The target was ACR, from Gammaproteobacteria.

Target sequence: MNYLLSALFALSFSVVAVEDIQFEKEWIKVGHLELEVELALTTEQRARGLMYRDKVENGMLFIYEEERILSFWMLNTKVPLDIAYIKADWTIEPIQFLYPYDKKGKKSQGPAIGALEMPQGWFKAQGLAAGTKIIRCGKKCD

Starting nanobody, numbered sequentially along the chain: DVQLVESGGGLVQPGGSLRLSCAASESILSSYFMAWYRQGPGEQRELVAVINPDGFTDYADSVKGRFTISRDNAKNMVYLLMSNLRPEDTAVYYCNRLFGGPWGQGTQVTVSS

Here is the predicted structure of the unmutated complex.
Amino acid sequence: MNYLLSALFALSFSVVAVEDIQFEKEWIKVGHLELEVELALTTEQRARGLMYRDKVENGMLFIYEEERILSFWMLNTKVPLDIAYIKADWTIEPIQFLYPYDKKGKKSQGPAIGALEMPQGWFKAQGLAAGTKIIRCGKKCD
Amino acid sequence: DVQLVESGGGLVQPGGSLRLSCAASESILSSYFMAWYRQGPGEQRELVAVINPDGFTDYADSVKGRFTISRDNAKNMVYLLMSNLRPEDTAVYYCNRLFGGPWGQGTQVTVSS
């Protein structure tokens, strides 16, 4: 399986394809809202995040395998974002603001199993706050 | 250009341990996201471990619980402590800034009975 993807990279020499990290998409519920987001599940995906993007249309859900204090940075990230850290019960912490290129880490308030990054202002525009439940839906919600 | 030199590789038996070192030519490590990568025979280079300036770390699933990345900013060093080594950990290990370049020579780790 993995070798077929490697062969495709070799055929598309137009860019340095080895730096091109692919993200699967998944539907989630955030409170009453259904939306499709990109997933960061592997170490490489989580490390890349939304770096080098000119715009963010879908947002990104980061998932870790175990709870811990998380710390997110805006290294190489020019799109203004907001972050909702996700507790083990899949409820969110208070929304924190992530300013472009800010090198000061923003930490989860307590142990978190993930984070949802959305364009700045999205959570407020939707009326979403701490305690909102997130549900992973897969290909579609219900 | 910051020069990064990996060392500490070698031949080790399964279950053994090694500590890899990464020396920087300048005192810039404290402000960078640093990473260890590895490239096994016939494989693409993969990200193994990351350490952020604030000390947050992340690991590939294949090494979680067995490898520990750390840094010593006073010595301009980044380390990778590898324990409970397995044959599939055999690779050339590289240190770099996260998503940075260019690559150094790396240090060979061979896990063989």

Every structure and outcome described here was computed, and none comes from a binding measurement.

The first mutant combined F33G, P53G, F56W and D58N. In the starting binder, F33 of CDR1 lay against target W73 and L75. In CDR2, P53 had no lasting contact, F56 rested on target Y64, R68, L70 and S71, and D58 met target T43 and formed a salt bridge with R46. The modelled interaction got weaker, so the starting design remained the incumbent. Both glycines only grazed target W73. W56 kept the old contacts and added a hydrogen bond to the backbone of target I69, while N58 hydrogen-bonded to target R68. Losing a nonpolar side chain and a salt bridge probably outweighed these gains.

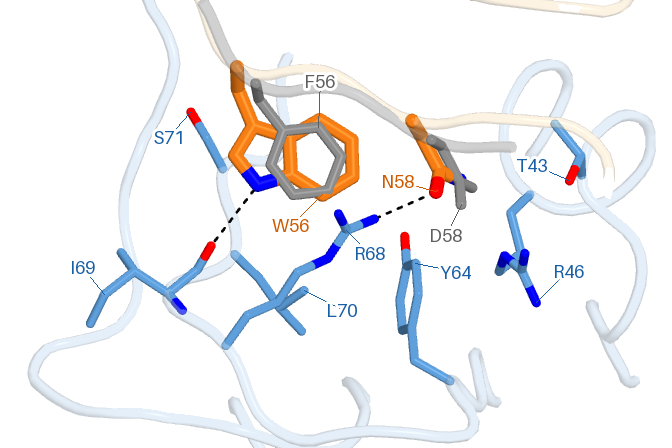
Binder changes F56W and D58N with target T43, R46, Y64, R68, I69, L70 and S71, old side chains in gray, new ones in orange and target residues in blue. These views use one predicted model apiece and draw its polar contacts as dashes; the text counts only contacts that most of the models share.

S31G removed the side chain of a CDR1 serine that had no stable contact with the target. The predicted effect was neutral, and the change was not kept. Glycine found no partner either, which suggests that the serine hydroxyl had contributed little.

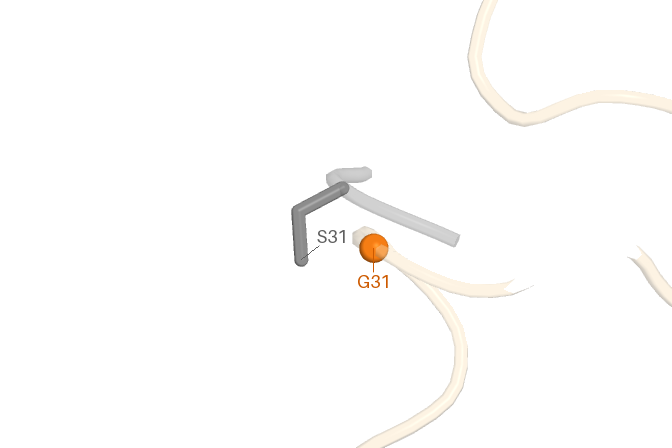
Binder change S31G, with no target residue near enough to draw.

P53R, D54F and F56S came together in CDR2. P53 had no regular partner, D54 hydrogen-bonded to target S71, and F56 covered target Y64, R68, L70 and S71. The modelled interaction became far weaker. The mutant could not be placed reliably on the target, so its contacts were unknown. Serine would be a poor substitute for the broad surface of a phenyl ring, although the two bulky additions may also have interfered.

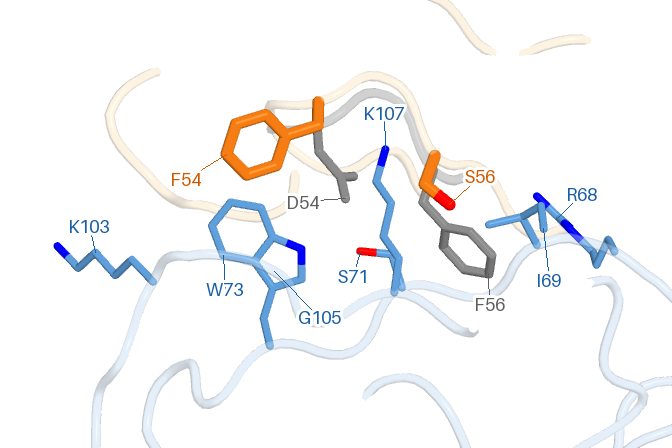
Binder changes F56S and D54F, overlaid on the incumbent's pose, near target R68, I69, S71, W73 and K107.

Another CDR2 mutant carried P53D, D54E, D58G and Y59M. Besides the unengaged proline, it altered D54, bonded to target S71, D58, which met target T43 and R46, and Y59, whose backbone hydrogen-bonded to target T43. The predicted effect was strongly negative. No trustworthy binding arrangement emerged. Removing the acid that paired with target R46 was one plausible cause, but it could not be separated from the other changes.

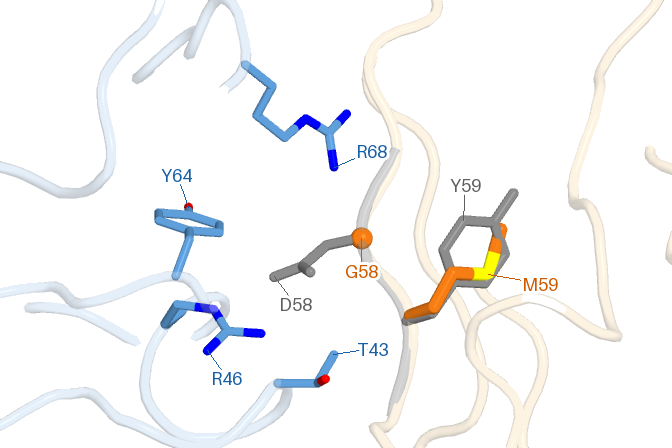
Binder changes D58G and Y59M, overlaid on the incumbent's pose, near target T43, R46, Y64 and R68.

Y32D put an acid in place of a CDR1 tyrosine that made no persistent contact. The modelled interaction got stronger, and this mutant became the incumbent. D32 only brushed target K103, but the backbone of binder S31 gained a hydrogen bond to that lysine. The negative charge probably helped draw the lysine's positive tip toward CDR1.

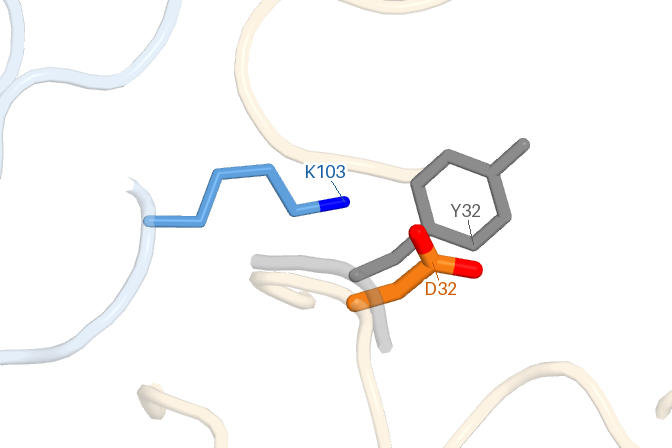
Binder change Y32D beside target K103.

D54E lengthened a CDR2 side chain that, in the new incumbent, hydrogen-bonded to target S71 and leaned on K107. Its predicted effect was negative, and aspartate stayed. E54 made only glancing contact with target S71, G105 and K107. The bond from binder S31 to target K103 disappeared, as did a close approach of like charges between binder K64 and target R46. The longer acid apparently fitted poorly, giving up contacts without making firm new ones.

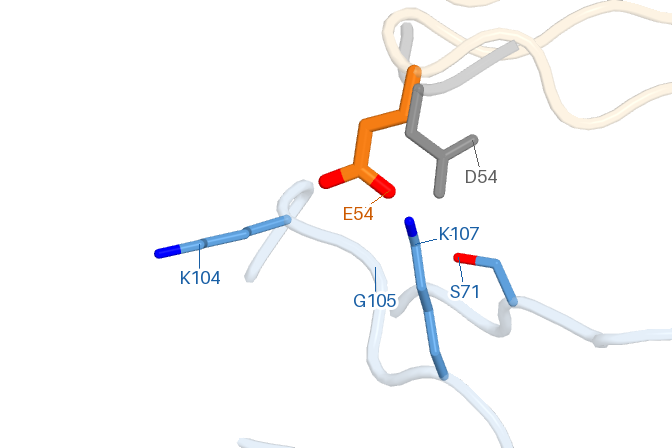
Binder change D54E with target S71, K104, G105 and K107.

G100A added a methyl group at a CDR3 position that did not engage the target. The modelled interaction stayed about the same, and the incumbent was retained. Alanine also remained out of contact, so the methyl presumably had nothing to gain or disturb.

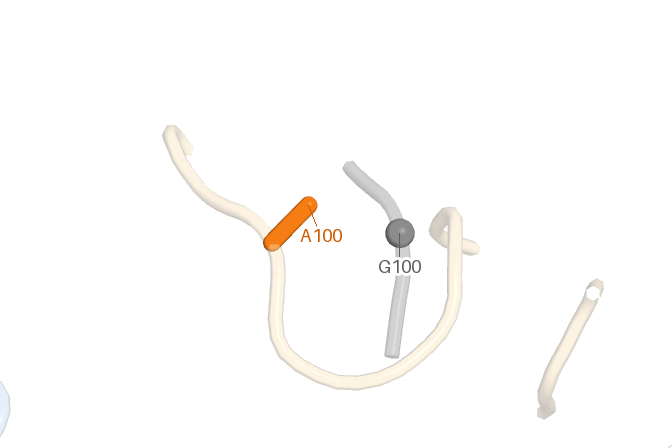
Binder change G100A, with no target residue within drawing range.

D58L replaced the CDR2 aspartate that sat against target T43 and, in this incumbent, formed salt bridges with both R46 and R68. The result was a much weaker modelled interaction, with no dependable placement of the binder. Leucine branches much as aspartate does but has no charge, so it likely left the two arginines without a partner. This single change also made the loss of D58 a stronger suspect in the earlier mutants carrying D58N and D58G.

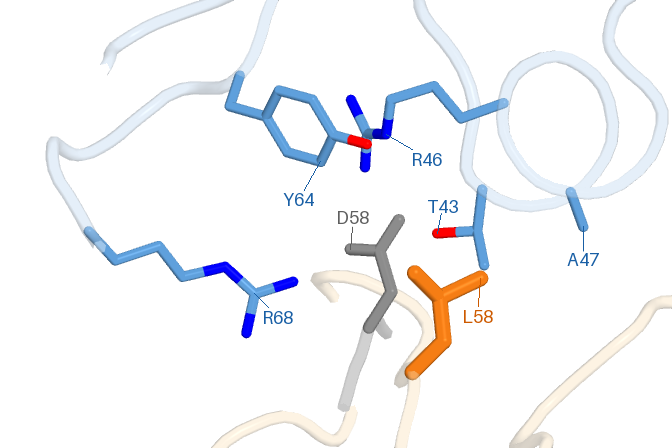
Binder change D58L with target T43, R46, A47, Y64 and R68.

The next mutant joined S31G and F33I in CDR1 to P53I and G55D in CDR2. The S31 backbone bonded to target K103, F33 touched target W73, L75 and K103, and neither P53 nor G55 had a consistent partner. The predicted effect was positive, and all four changes passed into the incumbent. G31 kept the backbone bond, I33 still covered target W73 and L75, and I53 now lay against target K103, with which binder D32 formed a salt bridge. D55 stayed free. Binder N52 gained hydrogen bonds to target S71, and binder D54 gained one to the backbone of target G105. The two loops seem to have settled more closely around the lysine, though no single change could be credited.

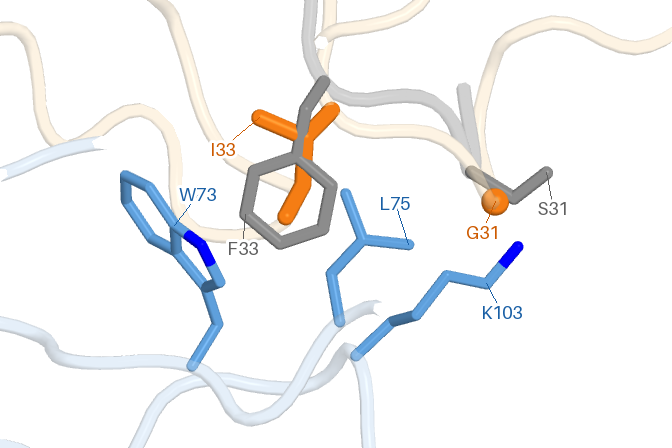
Binder changes F33I and S31G with target W73, L75 and K103.

G31Y, V50M, F56L and F99V spanned all three CDRs. G31 bonded through its backbone to target K103, and V50 lightly touched target T43, A47 and W73. F56 lay across target Y64, R68, L70, S71 and W73, and F99 against target I21, A47, R48 and M51. The modelled interaction weakened sharply, and the complex was too uncertain for contacts to be read. Shrinking two aromatic side chains may have removed too much buried surface, while the larger residues at 31 and 50 may have caused crowding.

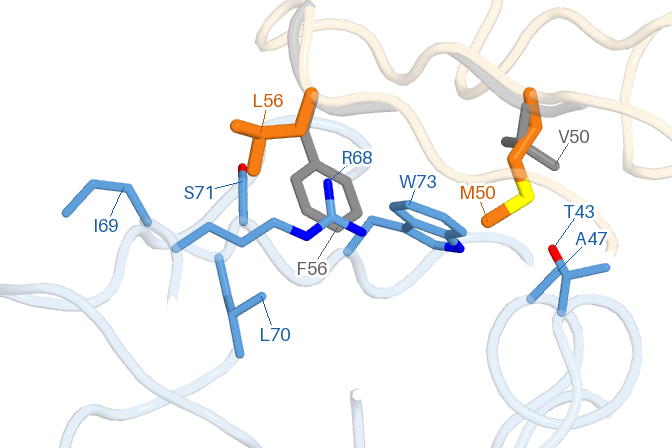
Binder changes F56L and V50M, overlaid on the incumbent's pose, near target T43, A47, R68, L70, S71 and W73.

I53L, D54G and F56Q were made together in CDR2, where I53 touched target K103, D54 engaged target S71, G105 and K107, and F56 occupied the patch around target L70. A large negative effect was predicted. L53 reached target K103 and K104, G54 lost hold of the target, and binder N52 lost a hydrogen bond to target S71. Q56 bonded to the backbones of target I69 and S71 and still touched L70, but gave up Y64, R68 and W73. The new polar bonds probably could not repay the loss of the ring and the aspartate together.

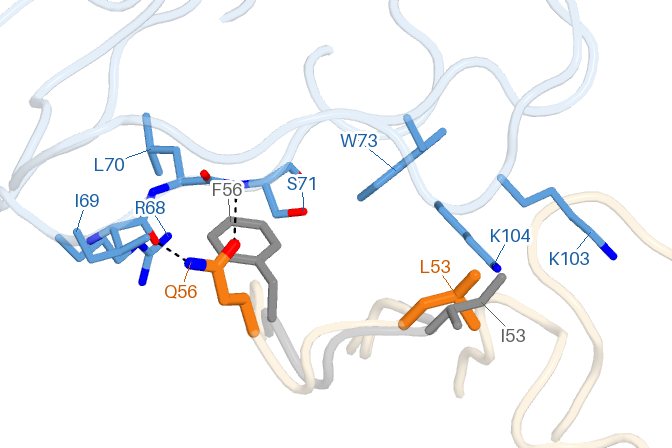
Binder changes F56Q and I53L with target R68, I69, L70, S71, W73, K103 and K104.

D32Y and I53P restored two starting residues, alongside N52S and G100A. In the incumbent, D32 and I53 both held target K103, N52 bonded to target S71 and touched W73, and G100 was free. The modelled interaction came out far weaker. Y32 had no partner, while S52 and P53 rested on target W73. The bonds from binder G31 to target K103 and from binder D54 to target G105 vanished, and binder F56 left target W73. Releasing the lysine was the likeliest cause.

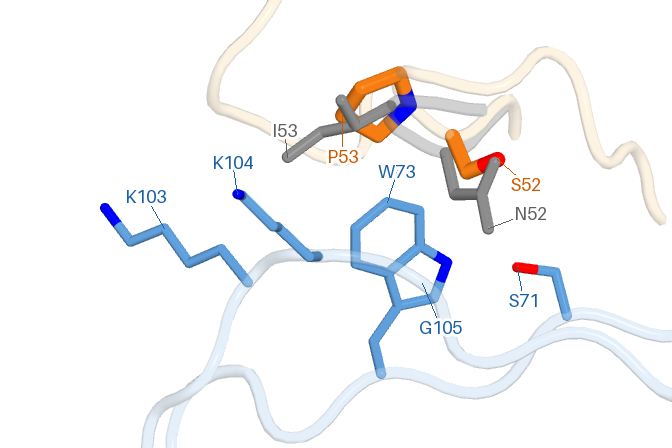
Binder changes N52S and I53P with target S71, W73, K103, K104 and G105.

N52S appeared again, now with L29I and F99Y. L29 of CDR1 was out of contact, N52 engaged target S71 and W73, and F99 of CDR3 sat against target I21, A47, R48 and M51. The modelled interaction grew stronger, making this mutant the incumbent. Y99 kept target R48 and M51, let go of I21 and A47, and added a hydrogen bond to R48. I29 remained free, and S52 touched only target W73. Binder D54 again lost target G105, and binder F56 lost target W73. Tyrosine, which offers an arginine both a ring and a hydroxyl, may have supplied the gain, but it was never tested alone. The bonds made by N52 were evidently dispensable here.

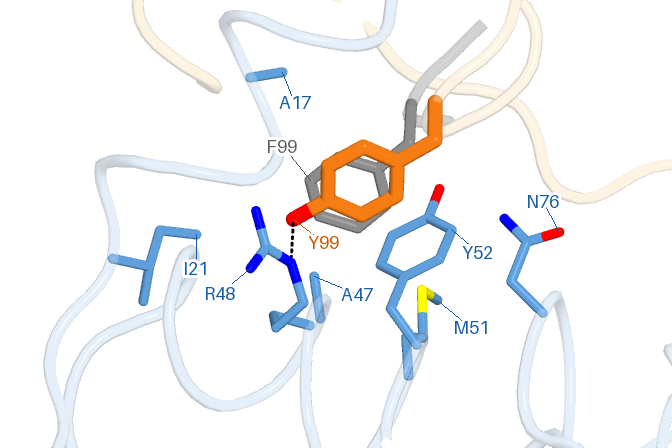
Binder change F99Y with target I21, A47, R48, M51, Y52 and N76.

D54L put a nonpolar side chain where the binder's aspartate hydrogen-bonded to target S71 and touched K107. The predicted effect was negligible, so the incumbent kept D54. Leucine gave up the hydrogen bond but lay along target K104 and K107. Contact with the hydrocarbon stems of these lysines may have offered a compensation that glutamate had not.

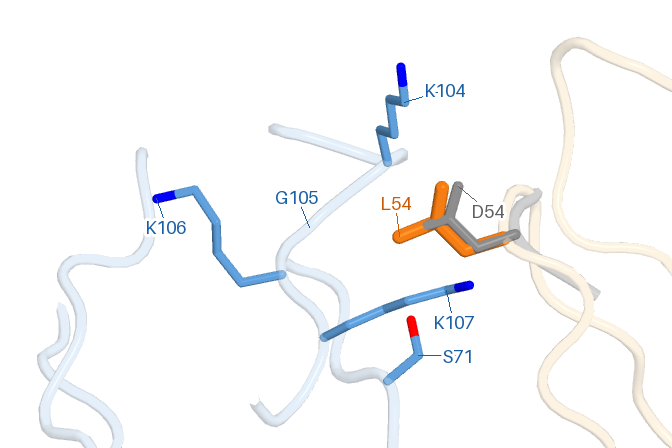
Binder change D54L with target S71, K104, G105, K106 and K107.

I33M exchanged the branched CDR1 residue resting on target W73 and L75 for a longer, more flexible one. This made the modelled interaction weaker, and isoleucine stayed. M33 kept both contacts and reached target K103, while target W73 gained contact with binder F56 and lost it with binder V50. These shifts did not clearly explain the result, though a compact side chain may cost less to fix in place.

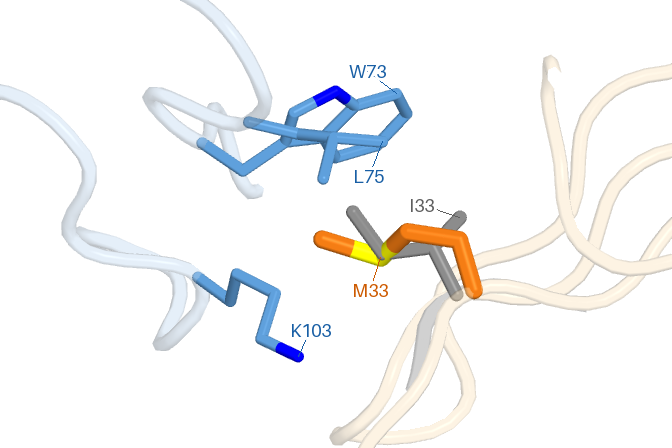
Binder change I33M with target W73, L75 and K103.

D32Y, I33F, I53P and Y99F returned four binder positions to their starting residues. D32 and I53 had held target K103, I33 had covered target W73 and L75, and Y99 had engaged target R48 and M51. The predicted effect was large and negative. F33 kept the same partners, and F99 touched target V18, I21, A47, R48 and M51 without the hydrogen bond. Y32 and P53 were disengaged, and binder G31, V50 and D54 lost target K103, W73 and K107, respectively. As in the other mutant pairing D32Y with I53P, losing the grip on target K103 probably mattered most.

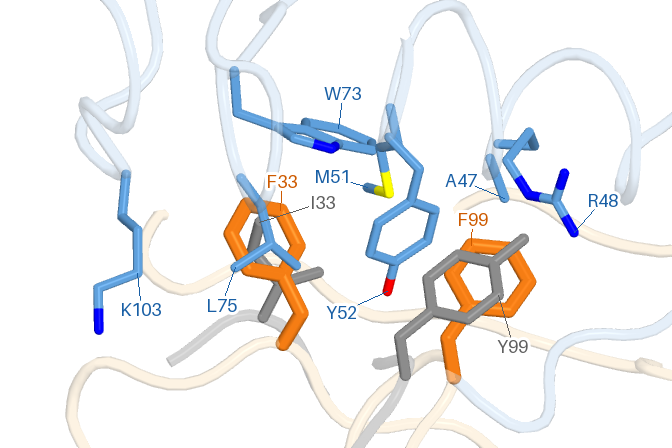
Binder changes Y99F and I33F with target A47, R48, M51, W73, L75 and K103.

The best design overall carried L29I, S31G, Y32D, F33I, N52S, P53I, G55D and F99Y. Its modelled interaction was far stronger than that of the starting nanobody, and its interface was predicted with confidence.

Final sequence: DVQLVESGGGLVQPGGSLRLSCAASESIISGDIMAWYRQGPGEQRELVAVISIDDFTDYADSVKGRFTISRDNAKNMVYLLMSNLRPEDTAVYYCNRLYGGPWGQGTQVTVSS

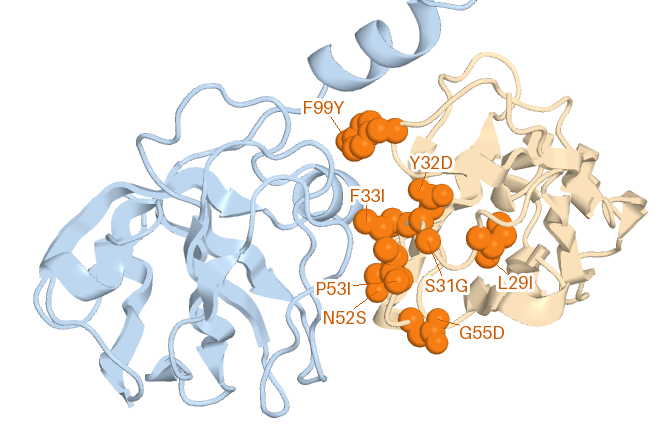
The whole final complex, with the target in pale blue, the binder in pale orange and side chains that differ from the start as orange spheres.

The predictions favored a binder with acids placed against the target's basic residues: D58 facing target R46, and D32 facing target K103. Single changes supported both. The binder's backbone at 31 and isoleucine at 53 completed the hold on that lysine. The favored nonpolar contacts were a compact isoleucine at 33 on target W73 and L75, supported by binder V50, S52 and L98, and phenylalanine at 56 on target Y64, R68, L70 and S71. An aromatic residue at 99, tyrosine in the best design, met target R48 and M51. The evidence for 53, 56 and 99 came only from combined changes. Binder L47 and the backbone at 57, 59 and 60 also engaged target T43, E44 and R68, though their contributions were not isolated.

The predictions disfavored removing the charge at binder position 58, restoring tyrosine at 32 together with proline at 53, and placing methionine at 33 or glutamate at 54, where aspartate and leucine did about equally well. Every mutant that dropped the ring at 56 had a far weaker modelled interaction, while small changes at positions out of contact, such as G100A, made little predicted difference.